User: What surface does this nanobody cover on its target, a quercetin dioxygenase-like cupin family protein from Dermacoccaceae?

Target: MKTVRLDDVYPDERERAGESKVGRSALTLKGGGGQTLGQVLLTMNAGSQLADHNNPGEATLLVLSGEVTLGWADGSARLKAGEYTVIPQTKHRLDAHADSVVLLSVARTG

Starting nanobody: DVQLQASGGGSVQAGGSLRLSCVASQNLDNFKTMGWYRQVPGSQRERVALIVRGFPMYAGSVEGRFTISRDNAKNSIYLQMNNLKPEDSAVYYCRARRNGSYWGQGTQVTVSS

Computed backbone of the complex, before any changes:
């Protein structure tokens, strides 16, 4: 069994986010070809966003560092480090208020 | 300051295999993060594989086909590439990170259909 401390990957992800035109970097921790569970570490610069999109199933958001707002048509939720939520199964967006790192998890249905 | 020398590229048919090697000019004990990247002319450099202390992570497009490894005794990082596809054709670069990044010279991989 192999383990990793997620904060050991933060410097690389922060560098990639800084070099990115969209101000964010994604690292797939779990997922790919036919797997039902997907987990992505998303690193966002302050002021960057992940525009409106839908997830292919049930999804959650855990904020590991920083502060973000999860928004959708009927509302929004502001989350800081250590905070967690179930992402609504509707079109939603994510905005970073500070340099942030979040863990996105998706369980694909069907 | 560390220098990285990548090698092992070449031409193969689709479905074939190659093993890339990257030799460092000093030991790798102080480098937590190492990786392989690739670039097609006119495109941004793409991360293919990352290894953090021994935990490997891959781009979705290569997962199940590529394996990254390190051998500290030989100051080397490897990328085993199996079931190669024409879209894997690129110049491949190795990278090691301590406080900043150190990049190897590229090695060309060409996969013909």
């Amino acid at each position: 069994m192999k383990t990793v401390r997620l904060d050991d990957v933060y410097p690389d992800e922060r560098e990639r986010a800084g070099e990115s035109k969209v101000g964010r970097s994604a690292l797939t921790l779990k997922g790919g070809g036919g797997q039902t569970l997907g987990q992505v570490l998303l690193t966002m610069n302050a002021g960057s966003q992940l525009a409106d999109h839908n997830n292919p199933g049930e999804a959650t958001l855990l904020v590991l560092s920083g502060e973000v707002t999860l928004g959708w048509a009927d509302g929004s939720a502001r989350l800081k480090a250590g905070e967690y939520t179930v992402i609504p199964q509707t079109k939603h967006r994510l905005d970073a208020h500070a340099d942030s790192v979040v863990l996105l998890s998706v369980a694909r249905t069907g | 300051d560390v220098q990285l020398q990548a090698s092992g590229g070449g031409s193969v048919q689709a479905g074939g295999s190659l093993r890339l090697s990257c030799v460092a000019s000093q030991n790798l004990d102080n480098f937590k993060t190492m990786g392989w990247y690739r670039q097609v002319p006119g495109s941004q450099r793409e991360r293919v594989a990352l290894i953090v202390r021994g935990f490997p992570m891959y781009a979705g497009s290569v997962e199940g086909r590529f394996t990254i490894s390190r051998d500290n005794a030989k100051n080397s990082i490897y990328l085993q590439m199996n079931n190669l596809k024409p879209e894997d054709s690129a110049v491949y670069y190795c990278r090691a990170r301590r406080n900043g990044s150190y990049w190897g010279q590229g090695t060309q991989v060409t996969v013909s259909s």

Expert: It covers the target's N-terminal segment, an adjoining helical stretch rich in acidic residues such as Asp8, Asp12 and Glu15, and a strand bearing Leu27. Every structure here is computed, and every statement about binding is inferred from those models rather than measured. Numbering is sequential along each chain, not an antibody scheme.

User: What does V52G do in the nanobody's CDR2?

Expert: It is predicted to diminish binding sharply. Val52 rests against the target's Val4, Asp8 and Val9, whereas the glycine mutant cannot be placed reliably. Removing the side chain probably empties a hydrophobic contact and loosens the loop.

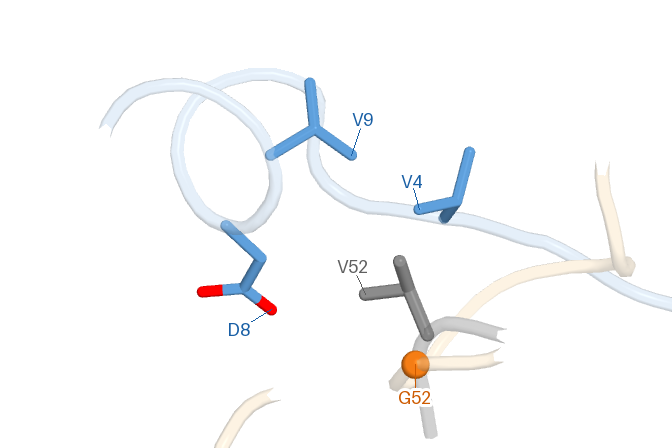
V52G, laid onto the earlier pose near Val4, Asp8 and Val9, with the old side chain gray, the new residue orange and target residues blue. Throughout, dashed lines are the polar contacts of just the one model drawn; only those that persist from model to model count as bonds in the text.

User: And R53K, next door?

Expert: The predicted effect is positive, making this the current lead. Arg53 forms a salt bridge with the target's Asp8, which lysine only grazes, and Val52 loses contact with the target's Val9. These losses do not explain the gain.

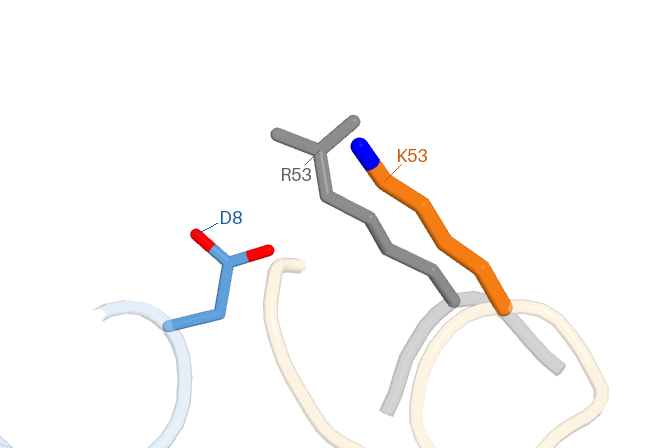
R53K beside the target's Asp8.

User: What about adding T33S/G54N?

Expert: The pair is computed to be favorable and is carried forward. In CDR1, serine keeps threonine's hydrogen bond to the target's Asp12 with less bulk. In CDR2, Asn54 lies against the target's Lys2 and makes a backbone hydrogen bond, where glycine hardly reached. The nanobody's Arg97 also trades a salt bridge with Glu15 for a hydrogen bond to Asp8's backbone. Neither change can be credited alone.

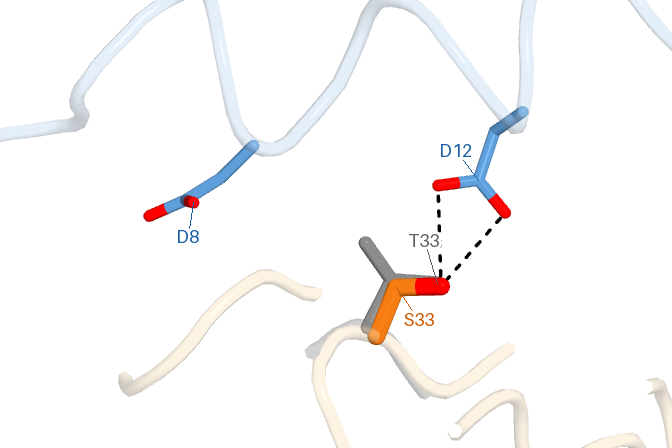
T33S with the target's Asp8 and Asp12.

User: How does N54D compare?

Expert: The predicted effect is neutral, so Asn54 stays. Aspartate could in principle pair with the target's Lys2, but it only brushes that residue and loses the hydrogen bond. That bond therefore seems dispensable.

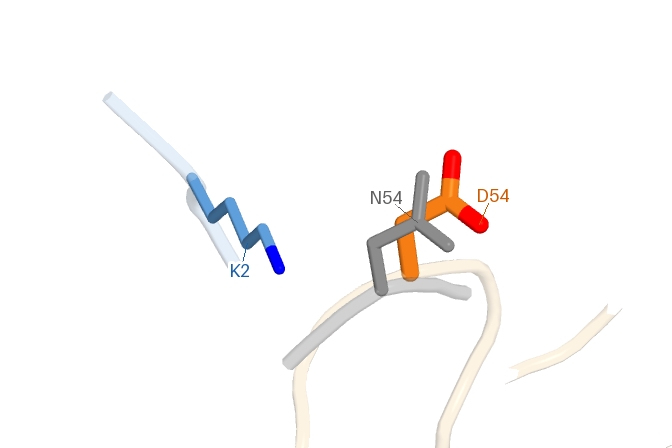
N54D near the target's Lys2.

User: What happens with L50Y in CDR2?

Expert: It is predicted to boost binding and joins the current lead. Leu50 touches the target's Asp12, while tyrosine spans Val9, Asp12 and Leu27 and hydrogen-bonds to Asp12, although the nanobody's Met57 gives up Val9. A ring tipped with a hydroxyl plausibly suits this border between hydrophobic and acidic surface.

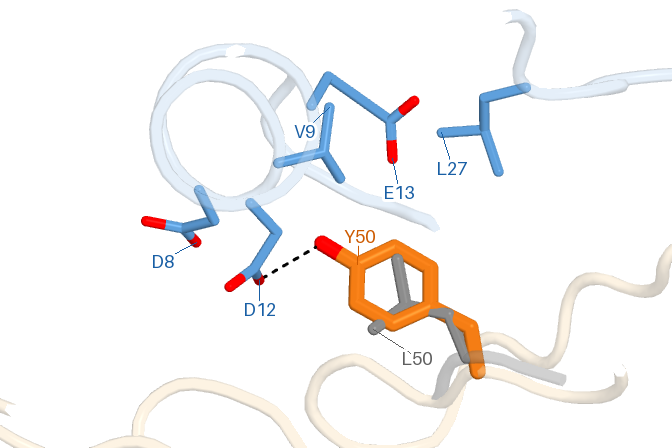
L50Y among the target's Asp8, Val9, Asp12, Glu13 and Leu27.

User: And M57V, further along CDR2?

Expert: That is computed to be strongly unfavorable. Valine still touches the target's Leu27, but the pose shifts. Tyr50's hydrogen bond moves from the target's Asp12 to Glu13, and framework Arg47 leaves Glu13 for Glu15 and Glu19. Methionine's longer, flexible chain may reach Leu27 without disturbing the fit.

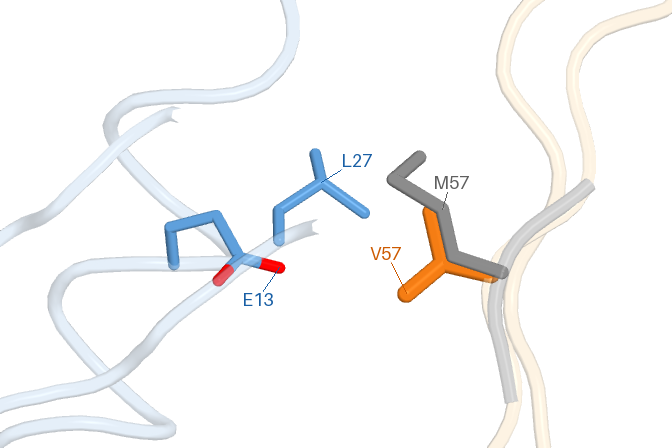
M57V near the target's Glu13 and Leu27, with the old binder laid onto the new pose.

User: What comes of Y50L/R97W?

Expert: The predicted effect is strongly negative. Leu50 keeps only the target's Leu27, losing tyrosine's contacts with Val9 and Asp12. In CDR3, Arg97 bridges to the target's Asp12 and hydrogen-bonds to Asp8's backbone; tryptophan instead lies against Pro11 and Asp12 and hydrogen-bonds to Glu15. This mutant alone cannot apportion the blame.

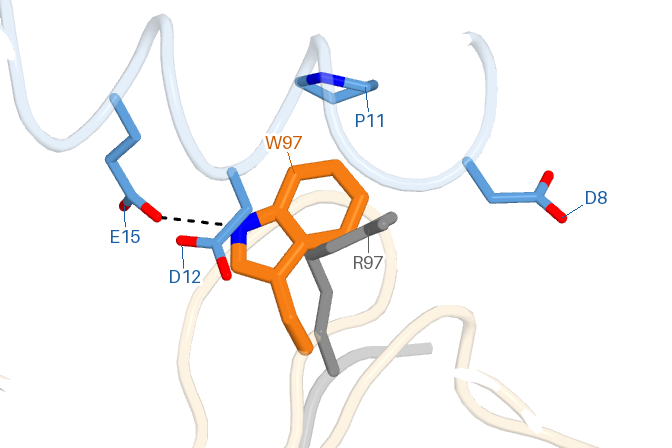
R97W with the target's Asp8, Pro11, Asp12 and Glu15.

User: And R97W by itself?

Expert: Predicted binding is essentially unchanged, and the current lead keeps arginine. Tryptophan covers the target's Pro11, Asp12 and Glu15, perhaps making up in surface contact for the lost salt bridges, including Arg95's with Glu15. This points to Y50L as the main liability in the previous pair.

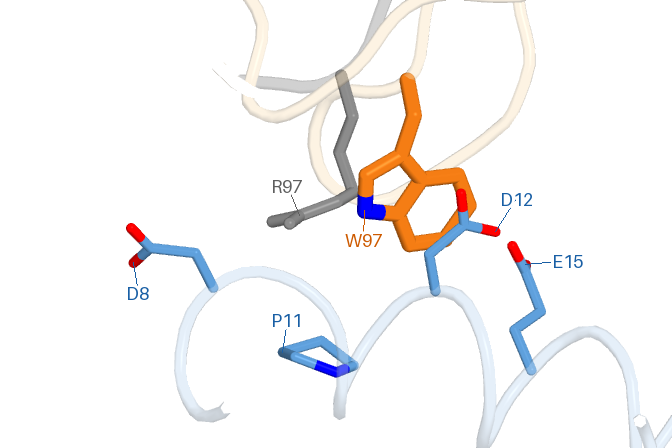
R97W alone, beside the target's Asp8, Pro11, Asp12 and Glu15.

User: What about R97V?

Expert: It is predicted to diminish binding greatly. No dependable arrangement of the complex emerges. Valine probably offers neither arginine's polar reach to the target's Asp8 and Asp12 nor tryptophan's broad face.

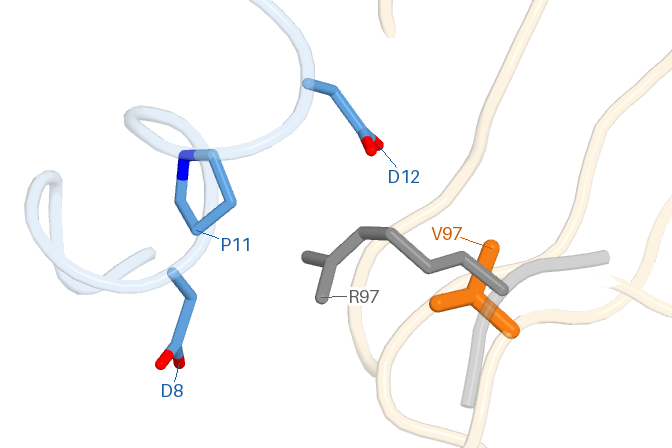
R97V near the target's Asp8, Pro11 and Asp12.

User: How does F55H fare in CDR2?

Expert: The change is computed to be unfavorable. Phe55 lies along the target's Lys2, Thr3 and Val4, but histidine retains only Val4. A smaller, more polar ring seems to cover this segment less well, and a new hydrogen bond from the nanobody's Ser101 to Glu15 does not compensate.

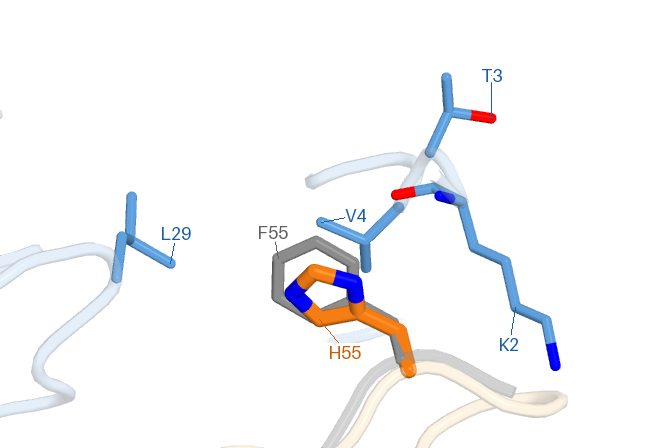
F55H with the target's Lys2, Thr3, Val4 and Leu29.

User: What does Y50L/M57V do?

Expert: Its predicted effect is negative, by a wide margin. Leu50 touches only the target's Asp12, without tyrosine's hydrogen bond, while Val57 still meets Leu27. The nanobody's Phe55 also trades Thr3 for Leu29. M57V is already costly alone, and a smaller residue at 50 does not rescue it.

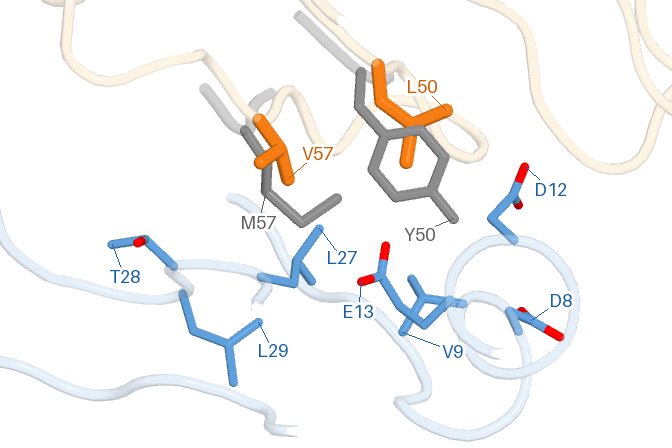
Y50L/M57V among the target's Asp8, Val9, Asp12, Glu13, Leu27, Thr28 and Leu29.

User: And V52A/R97W?

Expert: Together they are predicted to diminish binding. Valine's firm contact with the target's Val4 gives way to alanine's glancing ones with Thr3, Val4 and Val9. Trp97 again covers Pro11, Asp12 and Glu15, and Ser33 loses its hydrogen bond to Asp12. Since R97W alone is neutral, the smaller side chain at 52 is the likely cause, in line with V52G.

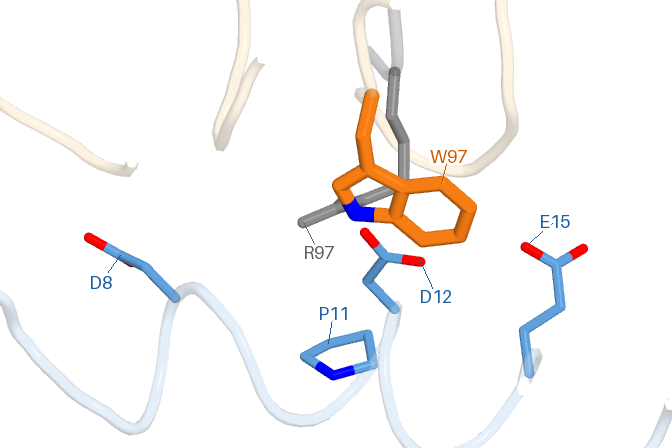
The R97W part of this mutant, with the target's Asp8, Pro11, Asp12 and Glu15.

User: What is the result of Y50D?

Expert: It is computed to be highly unfavorable. The mutant has no trustworthy modelled position on the target. Aspartate removes the ring that spans the target's Val9 and Leu27, and would put a negative charge near Asp12, which probably repels it.

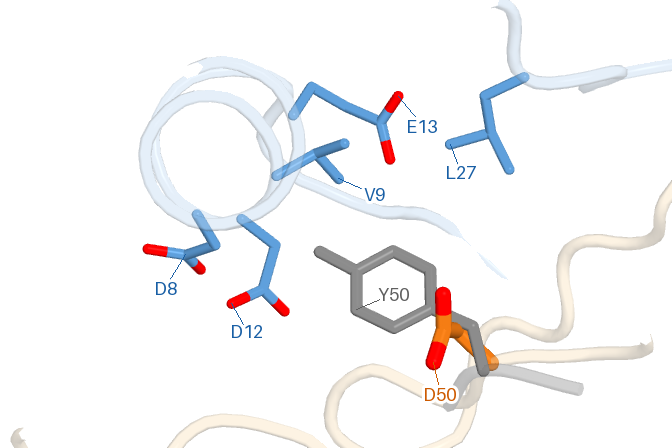
Y50D near the target's Asp8, Val9, Asp12, Glu13 and Leu27.

User: How about F55I?

Expert: A large negative effect is predicted. Of phenylalanine's partners on the target, isoleucine keeps only Lys2, and the nanobody's Tyr50 loses Val9, Leu27 and its hydrogen bond to Asp12. Hydrophobicity alone seems insufficient. Since histidine costs less, a flat ring may matter.

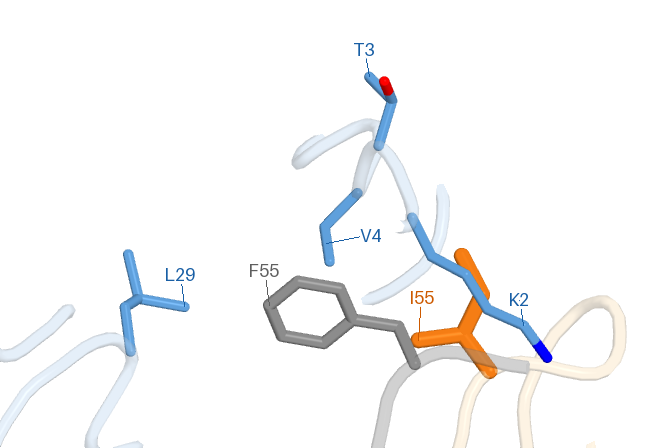
F55I beside the target's Lys2, Thr3, Val4 and Leu29.

User: And P56E, in the same loop?

Expert: The predicted effect is negative. Pro56 has no consistent contact with the target, while glutamate gains a salt bridge with its Lys2. The contacts do not account for the outcome, though proline's rigidity may help position Phe55 and Met57.

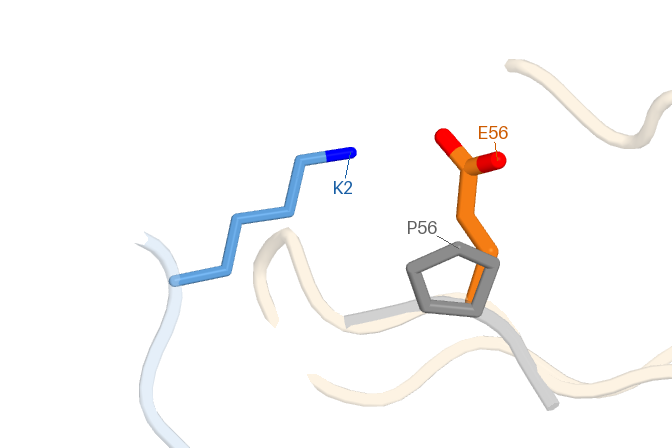
P56E near the target's Lys2.

User: What happens with M57V/R97W?

Expert: This pair is predicted to diminish binding substantially. Val57 keeps the target's Leu27, and Trp97 replaces arginine's polar bonds with contact along Pro11 and Asp12 and a hydrogen bond to Glu15. The nanobody's Lys32 gains a salt bridge with Asp8, but Tyr50 no longer rests against Asp12. The single mutants implicate M57V.

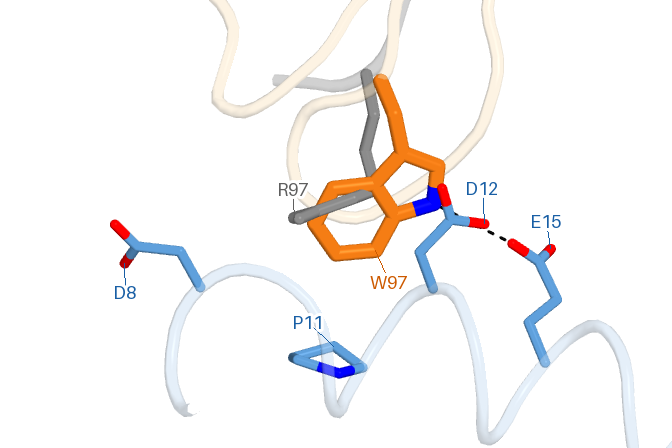
The R97W part of this pair, with the target's Asp8, Pro11, Asp12 and Glu15.

User: Which design comes out best overall?

Expert: The one carrying T33S/L50Y/R53K/G54N. It is computed to be far more favorable than the start, and its interface is modelled with confidence.

Final nanobody: DVQLQASGGGSVQAGGSLRLSCVASQNLDNFKSMGWYRQVPGSQRERVAYIVKNFPMYAGSVEGRFTISRDNAKNSIYLQMNNLKPEDSAVYYCRARRNGSYWGQGTQVTVSS

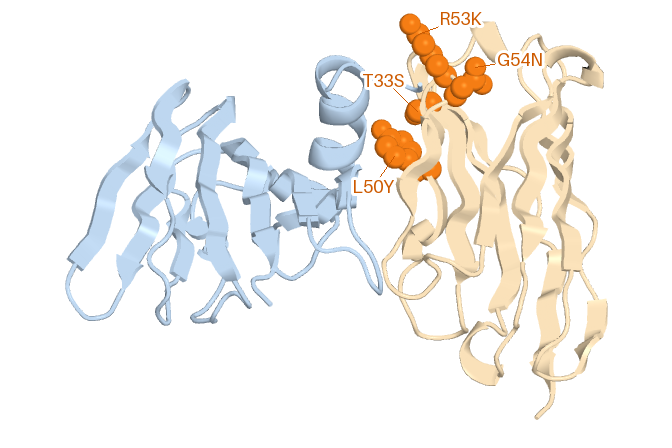
The final complex, with the target pale blue, the binder pale orange and side chains that differ from the start as orange spheres.

User: So what does this target want from a binder?

Expert: The predictions favor a closely fitted, largely hydrophobic CDR2. Tyrosine at 50 covers the target's Val9 and Leu27 while hydrogen-bonding to Asp12. Valine at 52 meets Val4, phenylalanine at 55 lies along Lys2 to Val4, and methionine at 57 reaches Leu27, with proline preferred at 56.

Polar and basic side chains face the acidic helix. The nanobody's Ser33, Arg95 and Arg97 converge on Asp12, and Arg47 pairs with Glu13, although Arg47 and Arg95 are never varied. Position 97 appears to need a large side chain, arginine or tryptophan. Lysine is favored over arginine at 53, and 54 accepts asparagine or aspartate.

The models argue against shrinking 50, 52, 55, 57 or 97, and against an acidic residue at 50. An extra salt bridge is also no guarantee of better predicted binding, as Glu56 shows.